Interviewer: The target is a response regulatory domain-containing protein from the Bacteroidota/Chlorobiota group: MSKKIKTILLVDDNDTDNFINSRIIELTEFAEEIVIKNSGKKALEFLQERLDTNANLPSLILLDINMPIVDGFVFLYEFENFPEELKQKSKIAILSSSDNESDIERIVNNEYVIKFITKPLTEESLLEVGDLLQ

The starting design is an 86-residue minibinder: DKVEKKVEKYIERFRKRLYYLIKLKRRKNGDDPDEIINDYEKAYELALAEVDNIFEENGDEDDREEILERFYERILEKLEEFLEAL

A model of the two together, with the target as the first chain:
């Protein structure tokens, strides 16, 4: 079992997804803090705020590509502009439906994305990602 | 009618994820997995009952977007209450 991480950031514009996924994360005891942002822009603002206040950075970012795909790509593009310290500490896992294969190909070359998870999010998929985080 | 159909499609879309969440909760509690079907059906019935309440509160089909927003908020509230009771 992976160590419990301090903070996970969920980036998803769907309230039901966020409810279900946050409850799965809680039941898995995967993280102490779950932060939910309903857009890529708000997620970037959150990361900047944590940097500016020297607060804990999320160890894992779950990015849902089923929200407007432009927001996901903008998030990934702007993430590259953050300081290396953040990019080394905050790893990205992509949540996708089985229907998003072509969109996954567009993301495959992003070096900050460590895992692609086909929905639904499960305890097993969280534990697999946790092993990648150490 | 149109709103009700949209709500039913929304619930069906997340049915698989909701079923997994209930199953995981029961497993962590050490409960009998055969009870999962009853929990899911009860949660689904509670969600559908809220459709009727929201239509009664709004009367007509005016302001369809507001009705859907209220439905989504009420559904998540009811599902949270249900999961906490498990």
């Amino acid at each position: 079992m992976s160590k419990k991480i301090k903070t996970i950031l969920l980036v998803d514009d769907n309230d039901t997804d966020n409810f279900i996924n946050s409850r799965i994360i809680e039941l898995t005891e995967f993280a102490e803090e779950i932060v939910i942002k309903n857009s890529g822009k708000k997620a970037l603002e959150f990361l900047q705020e944590r940097l500016d206040t020297n607060a804990n950075l999320p160890s894992l970012i779950l990015l849902d590509i089923n929200m407007p795909i432009v927001d996901g790509f903008v998030f990934l593009y702007e993430f590259e502009n953050f300081p290396e310290e953040l990019k080394q500490k905050s790893k990205i896992a992509i949540l996708s439906s089985s229907d998003n294969e072509s969109d996954i190909e567009r993301i495959v070359n992003n070096e900050y994305v460590i895992k692609f998870i086909t929905k639904p999010l499960t305890e097993e998929s969280l534990l697999e990602v946790g092993d990648l985080l150490q | 009618d149109k709103v009700e159909k949209k709500v039913e499609k929304y619930i069906e879309r997340f049915r698989k994820r909701l079923y997994y969440l209930i199953k995981l909760k029961r497993r962590k509690n050490g409960d009998d997995p055969d009870e999962i079907i009853n929990d899911y059906e009860k949660a689904y019935e509670l969600a559908l009952a809220e459709v009727d309440n929201i239509f009664e509160e709004n009367g007509d089909e005016d302001d369809r977007e507001e009705i859907l927003e209220r439905f989504y908020e009420r559904i998540l509230e009811k599902l949270e209450e249900f999961l906490e009771a498990l």

Where do they meet?

Designer: Binder helix 1 runs along target Thr16, Asp17, Ile20, Ile24 and Leu27, with salt bridges to Asp17 and Glu123, while binder helix 3 covers target Phe19. Every structure and binding outcome here is computed rather than measured.

Interviewer: Is the replacement R17M likely to hurt the interaction?

Designer: No, it should help greatly. In helix 1, Arg17 pairs with target Asp17 but sits near the like-charged Lys119. Methionine packs against target Asp17, Ile20 and Pro120, and binder Arg13 takes over the salt bridge, though it too is near Lys119. A neutral side chain probably suits this partly greasy spot better. This candidate becomes the parent sequence, the best so far, on which later replacements are made.

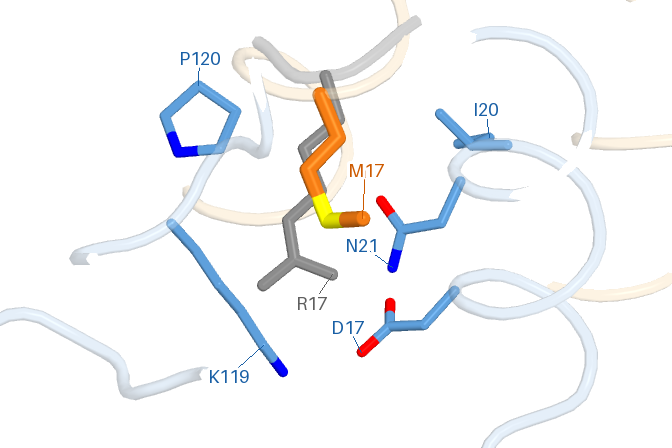
R17M beside target Asp17, Ile20, Lys119 and Pro120, with the old side chain gray, the new one orange and target residues blue. Dashes in these pictures mark polar contacts in a single prediction; only those that persist from model to model count as bonds in the text.

Interviewer: Does L21V cost us anything?

Designer: Yes, much of the predicted binding. Leu21 in helix 1 rests on target Ile20, Arg23 and Ile24, and with valine the binder cannot be placed reliably. Valine is shorter and less comfortable in a helix, so it may leave that patch unfilled.

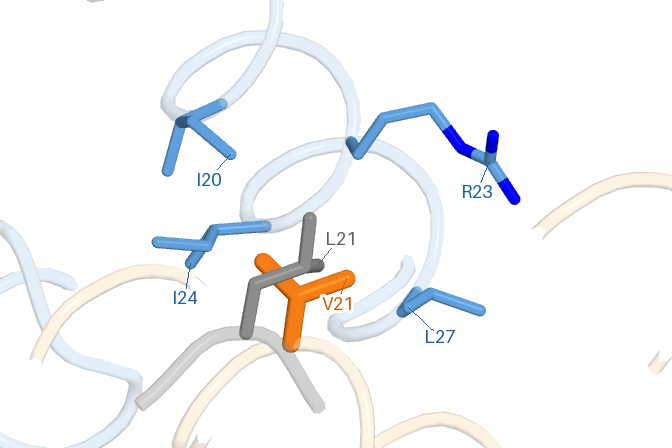
L21V with target Ile20, Arg23, Ile24 and Leu27.

Interviewer: Would you expect K9M+L46M to loosen the hold?

Designer: Yes, I'd expect it to loosen sharply. In the parent's model, Lys9 in helix 1 pairs with target Asp99. Helix 2 lies there against target Asp15, Thr16 and Phe19, with Leu46 touching all three. The candidate has no dependable docking, and either the lost charge or the reshaped side chain could be responsible.

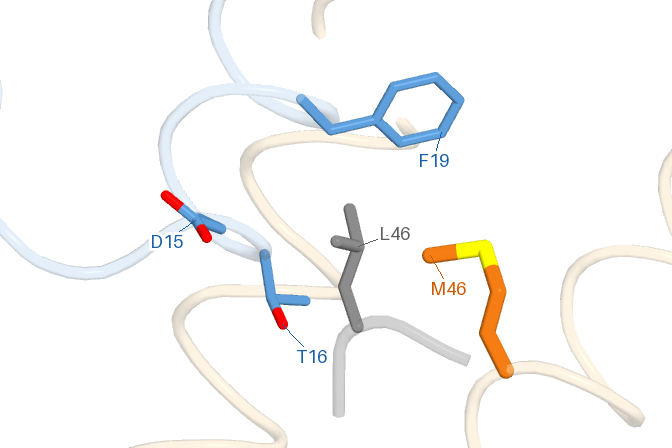
L46M laid onto the parent's pose, with target Asp15, Thr16 and Phe19.

Interviewer: Does Y10Q+R27N make it bind better?

Designer: No, predicted binding is worse. In helix 1, Tyr10 hydrogen-bonds to target Thr16, whereas glutamine only grazes Asn14. Arg27 bridges to target Glu123, whereas the short, neutral asparagine finds no lasting partner. Binder Glu50 gains a hydrogen bond to target Asn14, apparently too little to compensate.

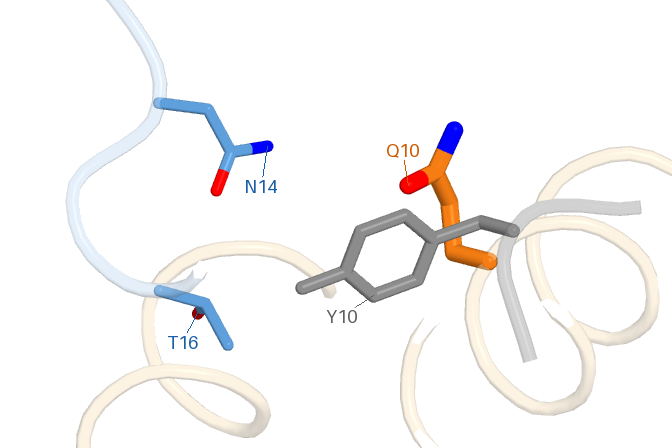
Y10Q with target Asn14 and Thr16.

Interviewer: How does F14Y+K28R compare with the parent sequence?

Designer: It is predicted to bind more weakly. In helix 1, Phe14 touches target Thr16 and Ile20, but tyrosine keeps only Thr16. Arg28 preserves the salt bridge to target Glu123 and trades packing on Leu27 for a hydrogen bond to its backbone. Reduced hydrophobic contact may be the cause, and both replacements contribute to that reduction.

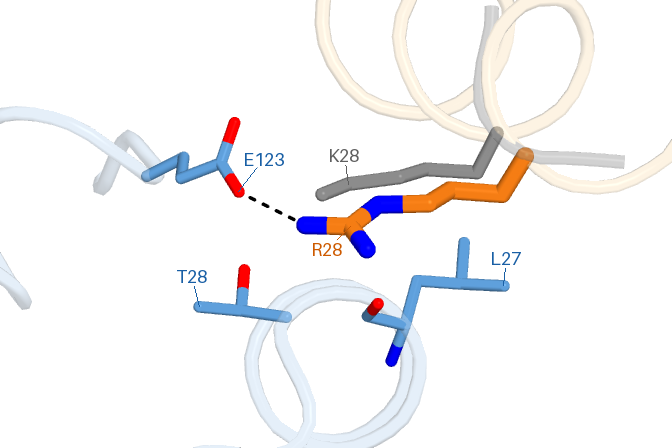
K28R with target Leu27, Thr28 and Glu123.

Interviewer: Is L21R+L46R likely to hurt?

Designer: Yes, it likely hurts badly. Binder Leu21 covers target Ile20 and Ile24, and Leu46 covers Phe19. With arginines there, no convincing complex emerges. Bulky charges plausibly fit these greasy surfaces poorly, especially near target Arg23, though the two effects can't be separated.

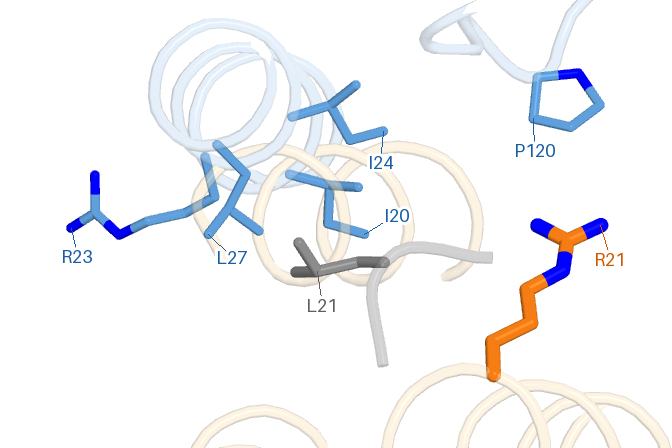
L21R laid onto the parent's pose, with target Ile20, Arg23, Ile24 and Leu27.

Interviewer: Does G30K cost any binding?

Designer: No, it gains binding in the prediction. Gly30, in the loop after helix 1, has no lasting contact, while lysine lies against target Leu27, presumably using its hydrocarbon stem. Binder Lys28 leaves Leu27 and Met17 leaves target Pro120, yet this candidate becomes the parent sequence.

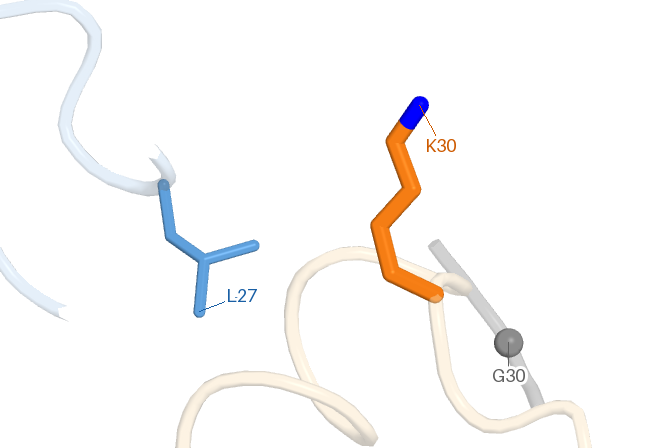
G30K with target Leu27, the old binder laid onto the new pose.

Interviewer: Would you expect D31K+K42M to loosen the hold?

Designer: No, the modelled hold tightens. Binder loop position 31 stays clear of the target with either residue. In helix 2, Met42 packs on target Phe19 as lysine does, and Met17 regains target Pro120. An uncharged neighbour may suit the aromatic ring, or the added positive charge in the loop may suit an acidic target. Both replacements enter the parent sequence.

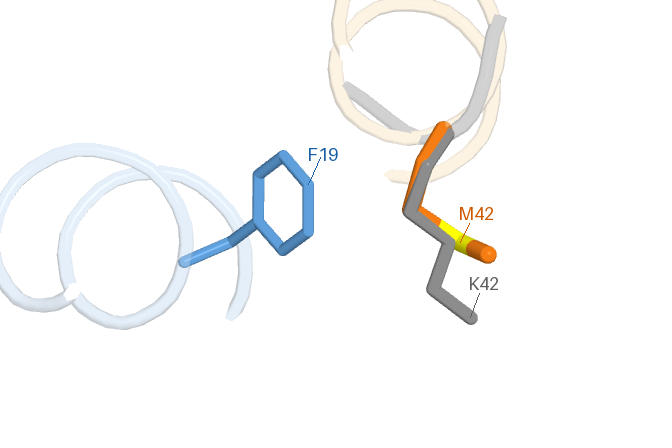
K42M with target Phe19.

Interviewer: Does K28L+R64M improve binding?

Designer: No, it is predicted to bind far worse. Leucine cannot keep Lys28's salt bridge to target Glu123, and position 64 in helix 3 has no regular contact before or after. The binder shifts, with Leu24 leaving target Glu123 and Lys30 leaving Leu27.

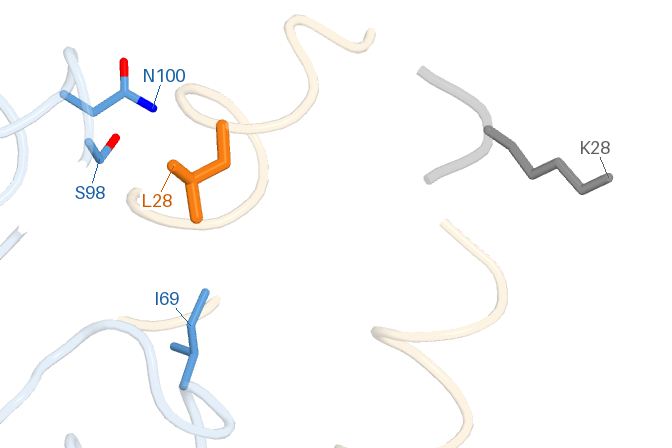
K28L with target Ile69, Ser98 and Asn100, the old binder laid onto the new pose.

Interviewer: And how does K28L alone compare with the parent?

Designer: Its computed binding is much weaker, with no trustworthy placement. So this replacement suffices for a large loss without R64M. The positive charge facing target Glu123 probably anchors this end of helix 1.

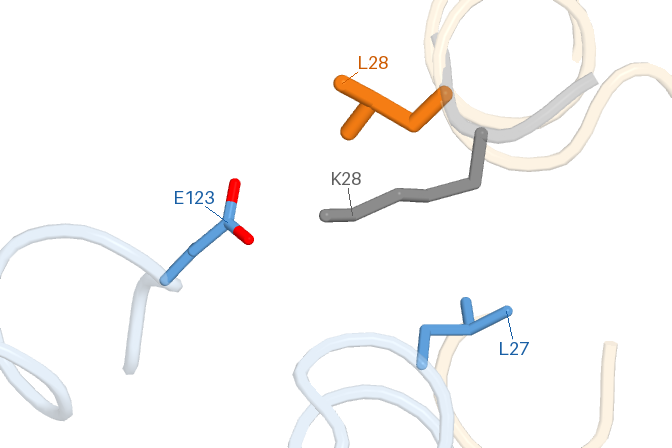
K28L laid onto the parent's pose, with target Leu27 and Glu123.

Interviewer: Is I75A likely to hurt?

Designer: No, the interaction probably stays about the same. Neither isoleucine nor alanine at this helix 3 position engages the target, which may explain the tolerance. The parent keeps Ile75.

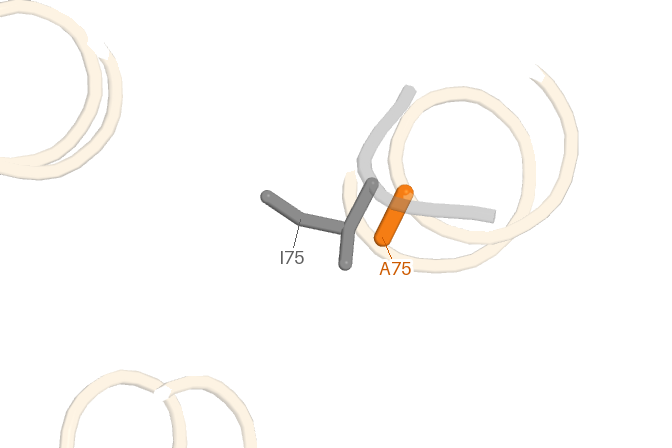
I75A, with no target residue near enough to draw.

Interviewer: Does F14N+A43L cost us anything?

Designer: Yes, predicted binding falls steeply. Asn14 in the binder keeps target Thr16 but loses Ile20, as tyrosine does. In helix 2, Leu43 touches target Phe19 and Ile20 just as alanine does, but the backbone hydrogen bonds from binder Leu46 and Ala47 to target Thr16 disappear. The larger residue may prop the helix away, or the missing ring may matter more.

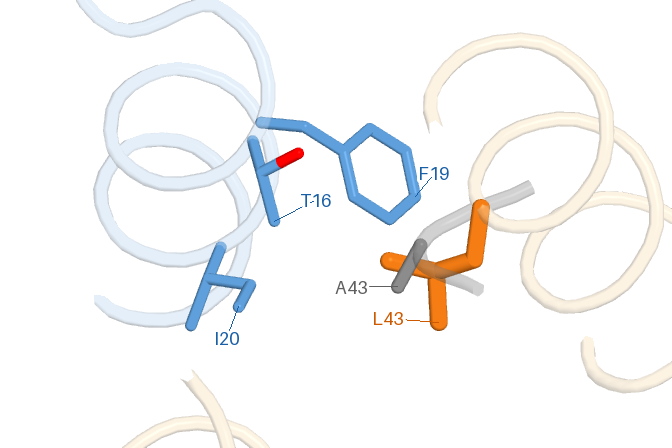
A43L with target Thr16, Phe19 and Ile20.

Interviewer: Would you expect D63A to loosen the hold?

Designer: Yes, it loosens in the prediction. This binder loop position has no persistent target contact either way, so contacts don't explain it. Aspartate might stabilize the start of helix 3, but that is a guess.

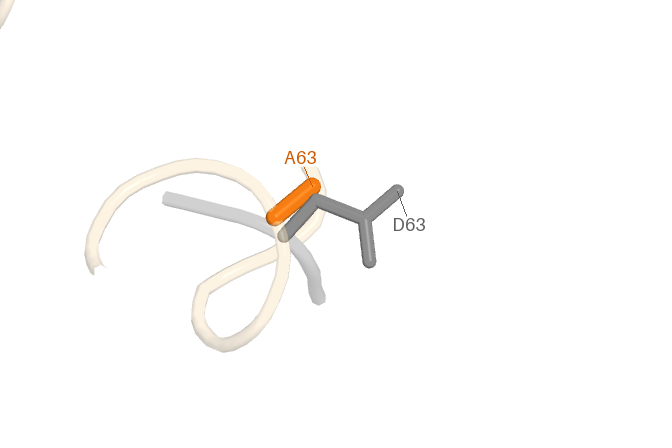
D63A, with no target residue near enough to draw.

Interviewer: Does L18I+I22V make it bind better?

Designer: No, modelled binding goes down. Ile18 meets target Ile20 more fully than leucine does, position 22 stays off the target, and binder Met17 loses target Pro120. That hardly accounts for the drop, so perhaps the replacements disturb how helix 1 packs within the binder.

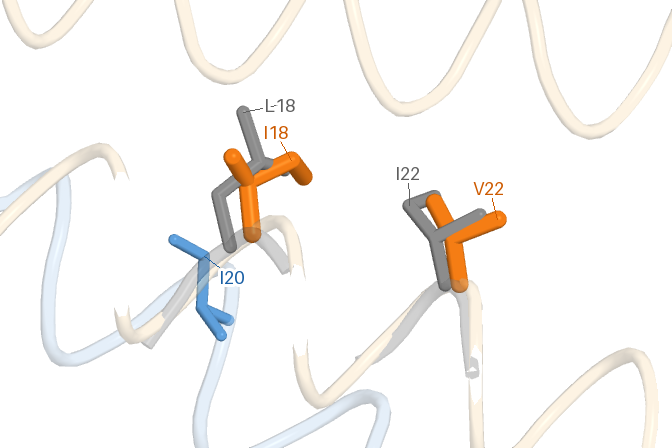
L18I+I22V with target Ile20.

Interviewer: How does R13K compare with the parent?

Designer: It is expected to bind more weakly. Arg13 in helix 1 bridges to target Asp17 despite the nearby Lys119. Lysine loses the bridge and keeps the like-charged neighbour, suggesting that arginine's reach and forked tip matter.

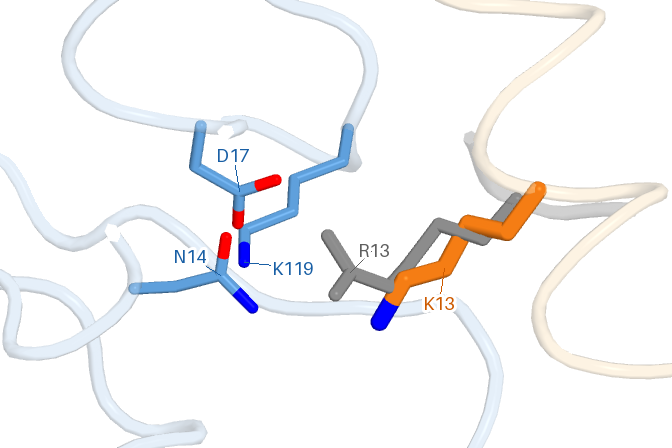
R13K with target Asn14, Asp17 and Lys119.

Interviewer: Is K16R likely to hurt?

Designer: Yes, it likely hurts a great deal. Lys16 in helix 1 only brushes target Pro120, and arginine makes no stable contact. So small a difference leaves the size of the loss unexplained.

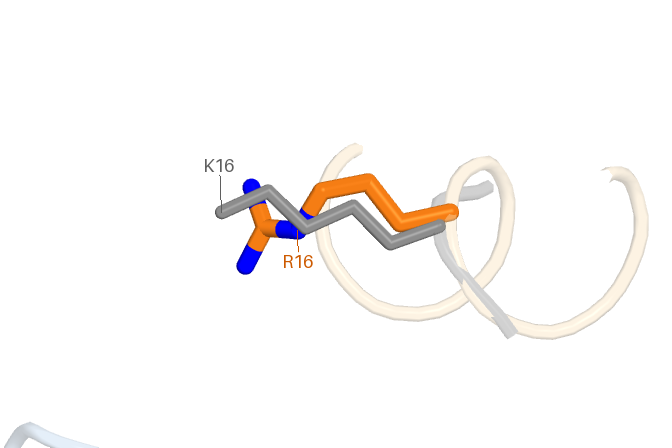
K16R, with no target residue near enough to draw.

Interviewer: Which design comes out best overall?

Designer: The one carrying R17M+G30K+D31K+K42M, with a confidently modelled interface and far better predicted binding than the start: DKVEKKVEKYIERFRKMLYYLIKLKRRKNKKDPDEIINDYEMAYELALAEVDNIFEENGDEDDREEILERFYERILEKLEEFLEAL

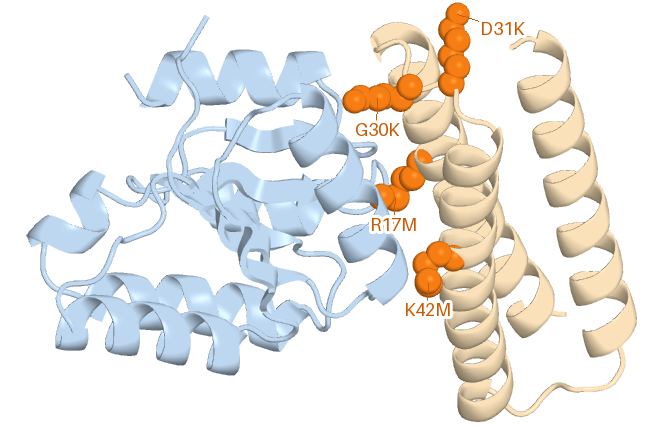
The final complex, with the target pale blue, the binder pale orange and side chains that differ from the start as orange spheres.

Interviewer: So what does this target want from a binder?

Designer: The predictions favor hydrophobic cover for target Phe19, Ile20, Ile24 and Leu27. Binder helix 1 supplies Phe14, Met17, Tyr20, Leu21 and Leu24, and the loop adds the stem of Lys30. Helix 2 supplies Met42, a small Ala43 and Leu46, lying close enough for its backbone to hydrogen-bond to target Thr16.

Around that core they favor specific polar partners: binder Arg13 for target Asp17, Tyr10 for Thr16, and Arg27 and Lys28 for Glu123.

They argue against valine at binder position 21, arginine at 17, and removing the charge at 28. Evidence from paired replacements, which is less certain, also disfavors polar groups at 14, charges at 21 and 46, and bulk at 43. Binder Lys16 and Asp63 are best kept too, although they make little or no contact with the target.